Substitutions in a minibinder designed against an AlpA family transcriptional regulator

The target was an AlpA family transcriptional regulator from Rhodobacterales, possibly a single domain of it.

Target sequence: MTALTNSTAIPAEPPKFSPAALVPNALLRTPDVCAVTGMARPTLYEAMAKGIFPRPIKLGEKSSAWGAAEVNMWCAYRLAGKTEDQLKTLVIELTEARKHCA

Starting binder sequence: DDYDFNLSPEIMRFIRNRVRREYREVLRNGITPSEEIFRIMRGIADQVADELREEYPDLDEDEIDEVYMLFMLTLVPLINQ

The predicted pose of the binder on its target:
């Protein structure tokens, strides 16, 4: 049996950990988010468009990132089997928290 | 609210027009289940990214991420109408 249907979660660089993913306030770039969530890039973009994954913040003119805490909370919801409506609510809360922390 | 894309207005217009054209073609071909529409349109998003990499070889990974993001932000409201 092959890993074709789930190969997106297993990159060519196994177990070198990313110290950024271990820090709650760290900012994760797209490859880190895909690795942590198990989503392929097209799946990630679809999730953002549907409102079930938070949109990135801008780090400058070109760079975008997500908070590691946000991504980890999202993963916890997925592991808990939360519904799509619950994920939409989470995304709203995460996005609003960004505004108030500033 | 408004995500401030780094993409040029020319590229953004190209993406939006391509999404609308291809979505109309999918509907014209009688394809109605949302999962099937998303599957087809994801393939088209890959084609658009490849075309833009060829025409604009200086686009970086962050800009390609924005290509996919704009593609899906344009597509999802069309499907949900």
């Amino acid at each position: 049996m092959t890993a074709l249907t789930n190969s997106t979660a297993i990159p060519a660089e196994p177990p070198k950990f990313s110290p950024a993913a271990l820090v709650p306030n760290a900012l994760l770039r797209t490859p880190d988010v895909c690795a942590v969530t198990g989503m392929a890039r097209p799946t990630l973009y679809e999730a953002m468009a549907k409102g079930i994954f938070p949109r990135p913040i801008k780090l400058g003119e070109k760079s975008s990132a997500w908070g590691a805490a946000e991504v980890n909370m999202w993963c916890a919801y997925r592991l808990a089997g939360k519904t799509e409506d619950q994920l939409k609510t989470l995304v709203i809360e995460l996005t609003e928290a960004r505004k108030h922390c500033a | 609210d408004d995500y401030d894309f780094n993409l040029s207005p020319e590229i953004m217009r190209f993406i939006r027009n391509r999404v609308r054209r291809e979505y109309r073609e999918v509907l014209r071909n009688g394809i109605t289940p949302s999962e099937e529409i998303f599957r087809i349109m994801r393939g088209i998003a890959d084609q658009v990214a490849d075309e833009l990499r060829e025409e604009y070889p200086d686009l970086d990974e962050d800009e390609i991420d924005e290509v996919y993001m704009l593609f899906m932000l344009t597509l999802v409201p069309l499907i949900n109408q």

All structures and outcomes described here were computed, not measured, with each design judged at its predicted binding interface.

In round 1, D62E ranked about level with the starting design, which remained the incumbent. The starting binder could not be placed reliably on the target. In the variant, Glu62 of the binder's third helix formed a salt bridge with target Arg29 and lay against target Lys62, but these contacts brought no advantage.

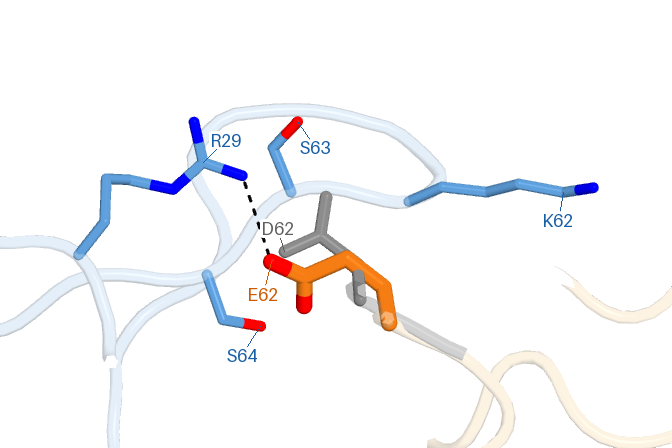
D62E is shown near target Arg29, Lys62, Ser63 and Ser64, with the old side chain in gray, the new one in orange and target residues in blue. Throughout, dashed lines are the polar contacts of just the one model drawn; the text follows the consensus of the predictions, so the two can differ.

Round 2 combined N6D/F38K/M72V and left the ranking essentially unchanged. The substitutions fell in the binder's N-terminal loop, second helix and third helix, respectively. Neither variant nor incumbent had a dependable placement, so their contacts could not be compared.

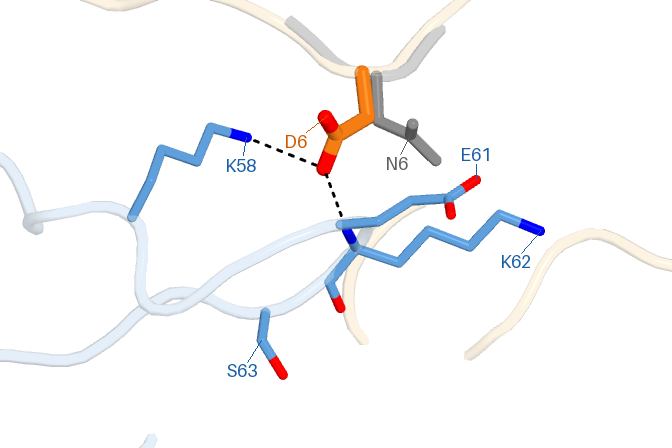
N6D is shown with target Lys58, Glu61, Lys62 and Ser63.

F38K/E61L/M72V, in round 3, also made no appreciable difference. Here the last round's two helix substitutions were paired with the removal of an acid from the third helix. The binding mode stayed unresolved, and the starting design was retained.

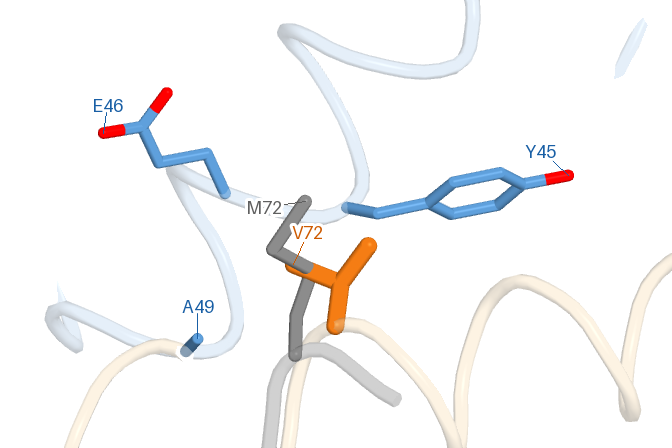
M72V is shown with target Tyr45, Glu46 and Ala49.

In round 4, D60S ranked better and became the incumbent. The binder now adopted a defined position, with Ser60, in the loop before the third helix, hydrogen bonding to the backbone of target Lys62. Replacing a charge with a small hydroxyl may have helped this very acidic stretch settle against the target.

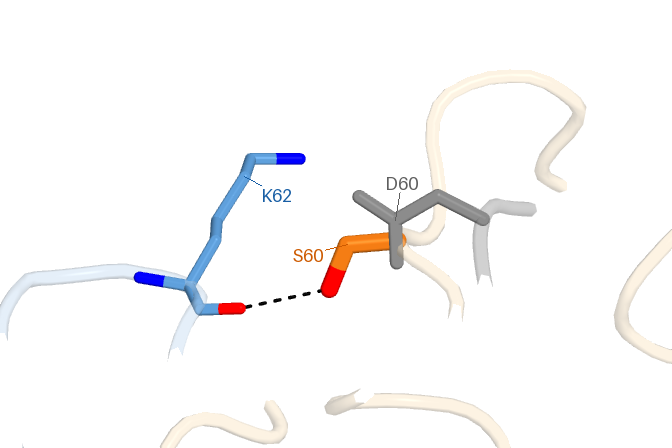
D60S is shown with target Lys62.

Round 5 applied D62E to the new incumbent, and the variant ranked worse. Binder Asp62 had formed a salt bridge with target Arg29, rested against Ser63 and hydrogen bonded to the backbone of Ser64. With glutamate, the placement became uncertain. Since the charge was conserved, the shorter side chain probably fitted this polar site more closely, an advantage that could not show in the poorly placed starting design.

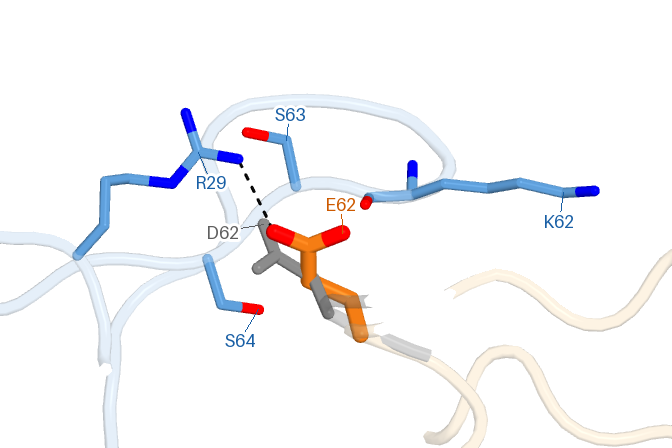
D62E is shown with target Arg29, Lys62, Ser63 and Ser64.

P33S/E63D/V76I ranked far better in round 6, and all three substitutions were carried forward. In the third helix, Val76 had touched target Ala49, whereas the larger Ile76 also reached Lys50. Binder Glu63 had been paired with target Lys62, but Asp63 made no persistent contact in this model, nor did loop position 33 before or after.

Elsewhere, binder Asp1 gained a salt bridge with target Arg55, Asn6 a hydrogen bond to the backbone of target Glu61, and Phe38 a contact with target Lys50. Binder Tyr3 left target Pro56, and Asp4 lost its pairing with target Lys58. The gain could not be assigned to any one substitution.

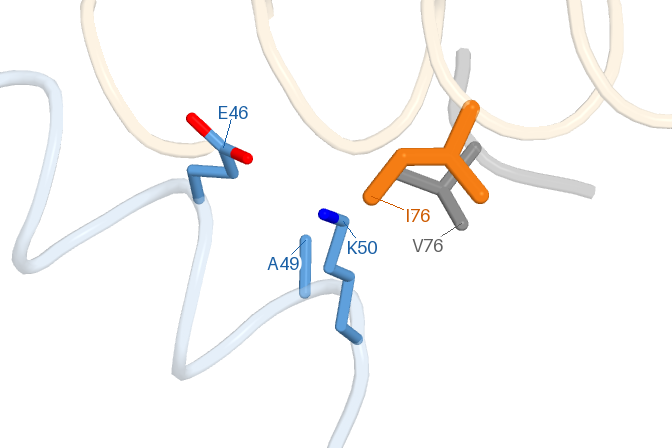
V76I is shown with target Glu46, Ala49 and Lys50.

In round 7, M72F ranked better and was adopted. Like the methionine before it, Phe72 of the third helix sat against target Pro42, Tyr45 and Glu46. A rigid aromatic ring plausibly covered this helical surface more snugly than a flexible chain. Binder Tyr3 also gained a hydrogen bond and close contact with target Lys58, which may have contributed.

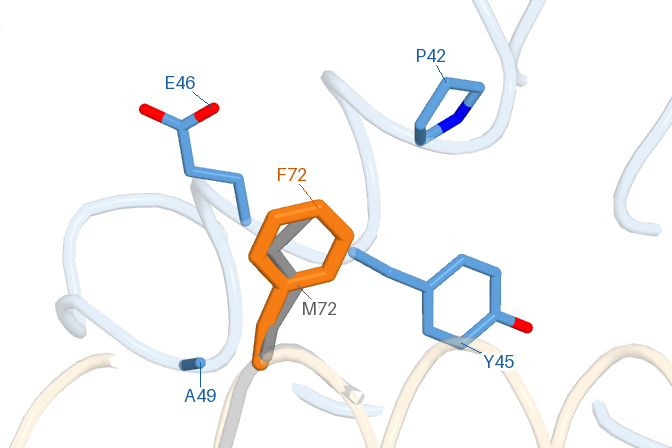
M72F is shown with target Pro42, Tyr45, Glu46 and Ala49.

The reversion I76V, in round 8, ranked about the same, so Ile76 stayed. Valine retained the contacts with target Ala49 and Lys50, and binder Tyr3 regained target Pro56. Either branched hydrophobic residue seemed adequate, which cast doubt on isoleucine alone explaining round 6.

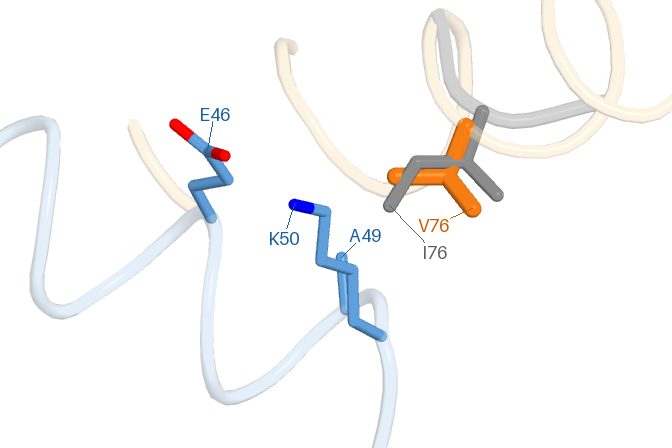
I76V is shown with target Glu46, Ala49 and Lys50.

Round 9 introduced R42M/D63E/F72Y, which ranked far worse and could not be positioned with confidence. In the incumbent, Arg42 of the second helix lay against target Pro42 and Thr43 and formed a salt bridge with Glu46, while binder Asp63 now paired with target Lys62. The substitutions removed the arginine's charge, lengthened the acid and added a hydroxyl to the ring at position 72. Their effects were not separable here.

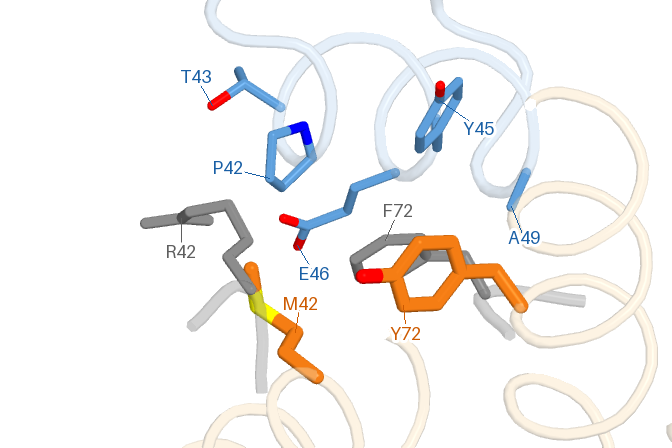
F72Y and R42M are shown with target Pro42, Thr43, Tyr45, Glu46 and Ala49.

D1Y/D46W/Y68D fell far below the incumbent in round 10, with no trustworthy placement. Binder Asp1 had paired with target Arg55, binder Asp46 had touched target Pro42, and binder Tyr68 had covered target Arg41, Pro42 and Tyr45. A lost salt bridge, added bulk or an acid in place of a contacting ring could each have been responsible.

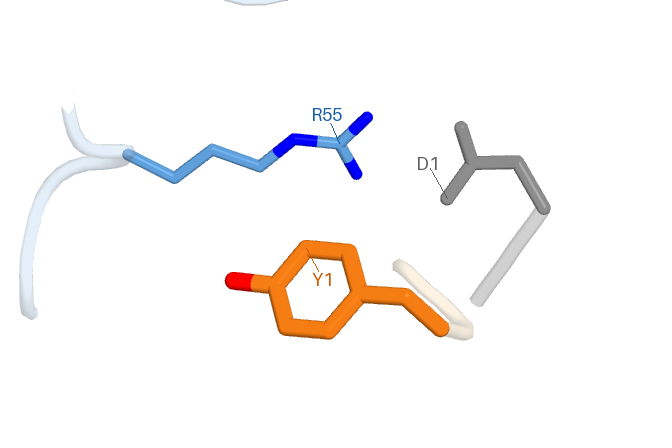
D1Y is shown near target Arg55, with the variant laid onto the earlier design's pose.

In round 11, D62E/F72M/I76V ranked worse. Binder Glu62 kept its interactions with target Arg29 and Lys62 but lacked aspartate's contact and hydrogen bond with Ser63. Met72 and Val76 touched the same target residues as their predecessors. Binder Tyr3 lost its hydrogen bond to target Lys58, and Asn6 its contact with target Lys62. The decline agreed with the earlier preferences for Asp62 and Phe72, although their shares were unknown.

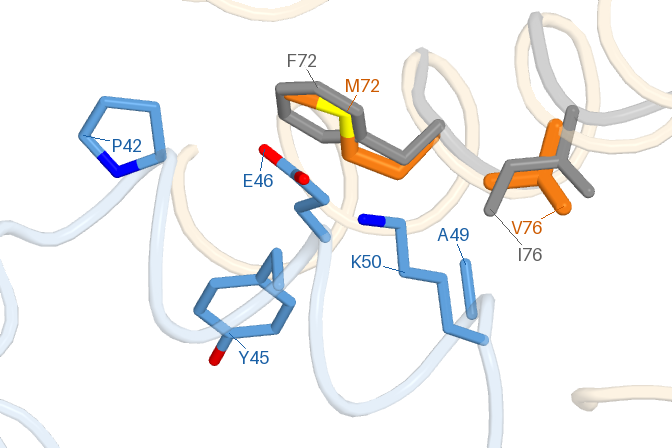
F72M and I76V are shown with target Pro42, Tyr45, Glu46, Ala49 and Lys50.

R42L alone, in round 12, ranked far worse and left the binder without a reliable position. Leucine offered a nonpolar surface for target Pro42 and Thr43 but could not replace the salt bridge to Glu46. Arginine's charge and reach therefore appeared important, and the uncharged methionine may have been a similar liability in round 9.

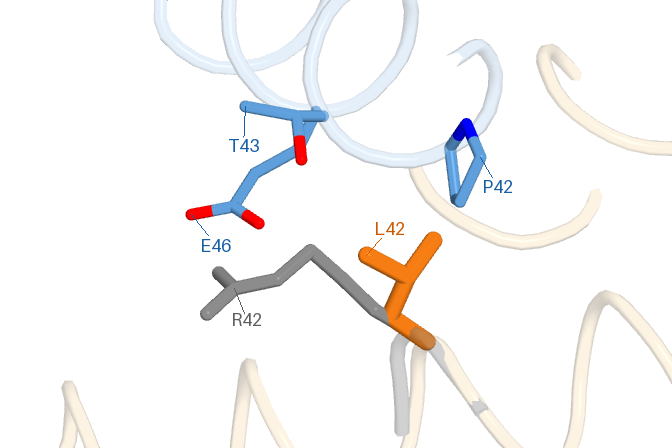
R42L is shown near target Pro42, Thr43 and Glu46, with the variant laid onto the earlier design's pose.

Round 13 tested F72W, and the ranking dropped sharply. The close fit of binder Phe72 against target Pro42, Tyr45 and Glu46 gave way to an uncertain binding mode. Aromatic character was evidently not enough, perhaps because the site could not accommodate the larger indole.

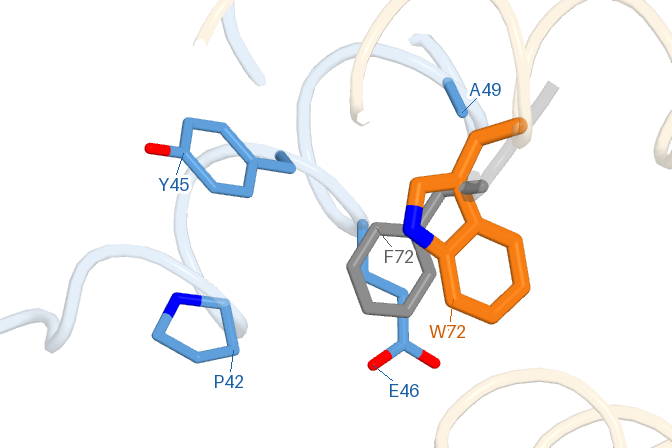
F72W is shown with target Pro42, Tyr45, Glu46 and Ala49.

F72R likewise ranked far worse in round 14. Arginine might in principle have paired with target Glu46, but no credible arrangement emerged. The surface that the phenyl ring had covered, including the target's proline and tyrosine rings, probably favored an uncharged partner.

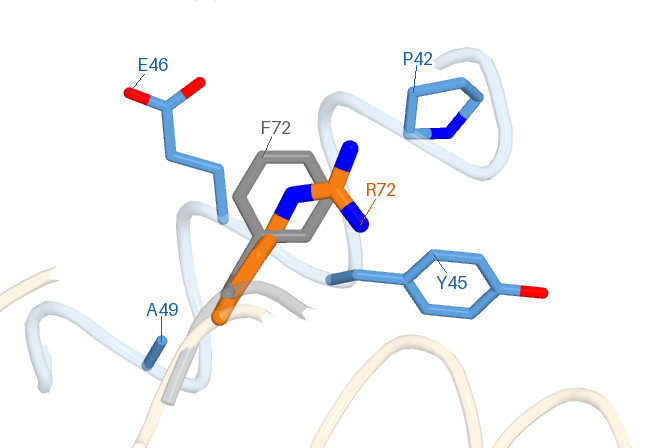
F72R is shown with target Pro42, Tyr45, Glu46 and Ala49.

In round 15, Y68H ranked far worse. Tyr68 of the third helix had spanned target Arg41, Pro42 and Tyr45, whereas histidine reached only Tyr45, suggesting that the smaller, more polar ring covered too little. Binder Tyr3 lost its hydrogen bond to target Lys58, and Asn6 and Phe38 lost contact with target Lys62 and Lys50, respectively. New interactions of binder Asp4, Ser60 and Asp62 with target Lys58, Lys62 and Ser64, respectively, did not compensate.

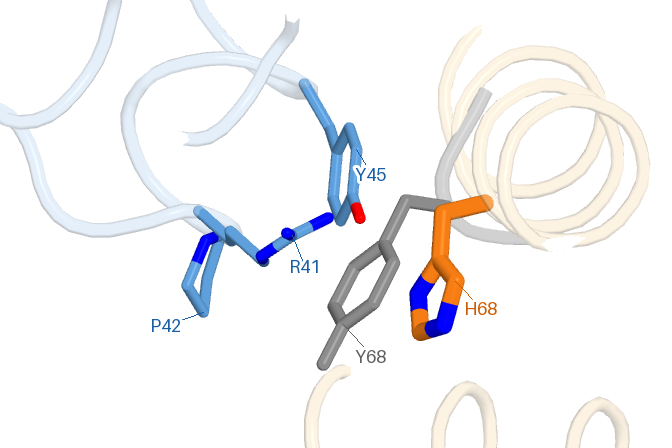
Y68H is shown with target Arg41, Pro42 and Tyr45.

F38R, in round 16, ranked on a par with the incumbent and was not adopted. Phe38 of the second helix had rested against target Glu46 and Lys50. Arginine kept the Glu46 contact and added a salt bridge, but brought its positive charge close to Lys50, so attraction and repulsion may have canceled. Binder Tyr3 and Arg42 also gained contact with target Pro56 and Glu46, respectively.

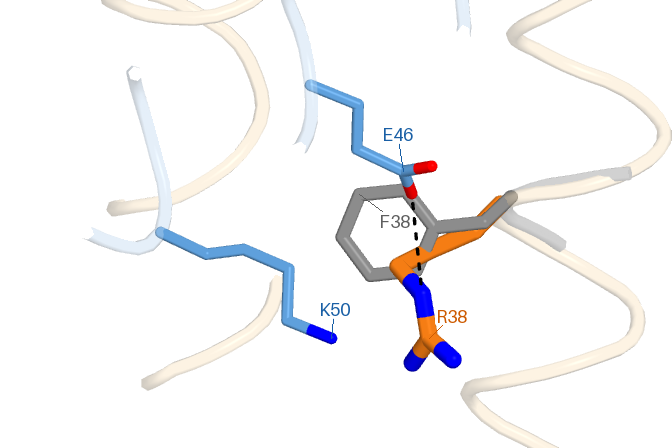
F38R is shown with target Glu46 and Lys50.

Round 17 combined D2Q/E61S/F72E and ranked far worse. Binder Asp2 had only grazed target Arg55, and glutamine made no lasting contact. Binder Glu61 had held target Arg41 through a salt bridge and a backbone hydrogen bond, both absent with serine. Glu72 lost target Pro42 and placed an acid beside Glu46. Among wider shifts, binder Asp1 lost its salt bridge to target Arg55. Positions 61 and 72 were the likelier causes, though neither substitution was tested alone.

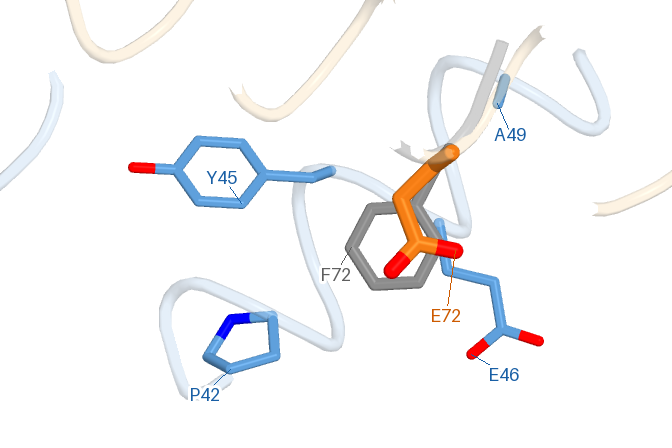
F72E is shown with target Pro42, Tyr45, Glu46 and Ala49.

In round 18, F38M/D62E/F72W ranked far worse, and its placement was unreliable. The substitutions altered the binder residues facing target Glu46 and Lys50, the polar site around Arg29, and the Pro42 and Tyr45 surface. D62E and F72W had each been unfavorable alone, so little could be inferred about Met38.

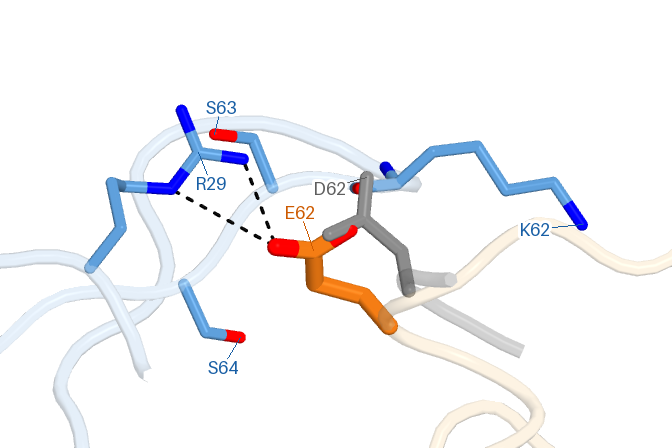
D62E is shown with target Arg29, Lys62, Ser63 and Ser64.

The best design overall was the round 7 incumbent, P33S/D60S/E63D/M72F/V76I, which ranked far better than the start and had a confidently predicted interface.

Final binder sequence: DDYDFNLSPEIMRFIRNRVRREYREVLRNGITSSEEIFRIMRGIADQVADELREEYPDLSEDDIDEVYMLFFLTLIPLINQ

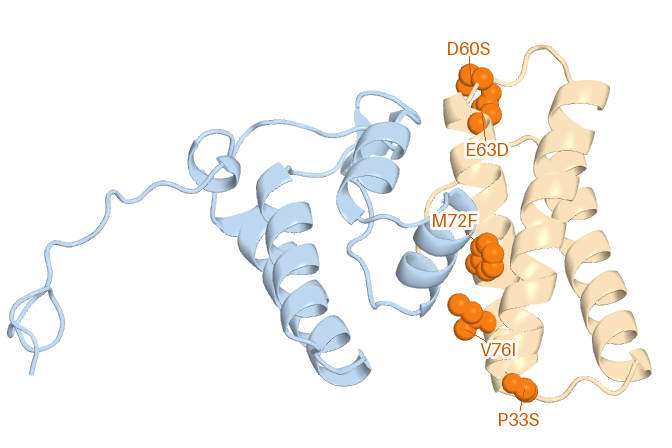
The whole final complex is shown with the target in pale blue, the binder in pale orange and side chains that differ from the start as orange spheres.

Overall, the predictions favored a binder whose third helix laid well-sized hydrophobic side chains along the target helix running from Arg41 to Lys50. Tyr68 and Phe72 were central, flanked by binder Ile64, Met69, Leu73 and either isoleucine or valine at position 76. From the second helix, binder Arg42 supplied a positive partner for target Glu46, while position 38 accepted phenylalanine or arginine.

Beside this patch, the modelled interface matched acids to the target's basic residues. Binder Glu61 and Asp65 met target Arg41, Asp62 met Arg29, Asp63 met Lys62, Glu66 met Lys58 and Asp1 met Arg55. Binder Asp65 also hydrogen bonded to target Thr30 and Tyr45, and binder Tyr3 and Asn6 to target Lys58 and Glu61, although most of these positions were never varied alone. Serine was preferred to aspartate at binder position 60, despite making no direct contact in the final model. The predictions argued against lengthening Asp62, replacing Arg42 with a nonpolar residue, exchanging Tyr68 for a smaller polar one, and putting a bulkier ring or a charge in place of Phe72.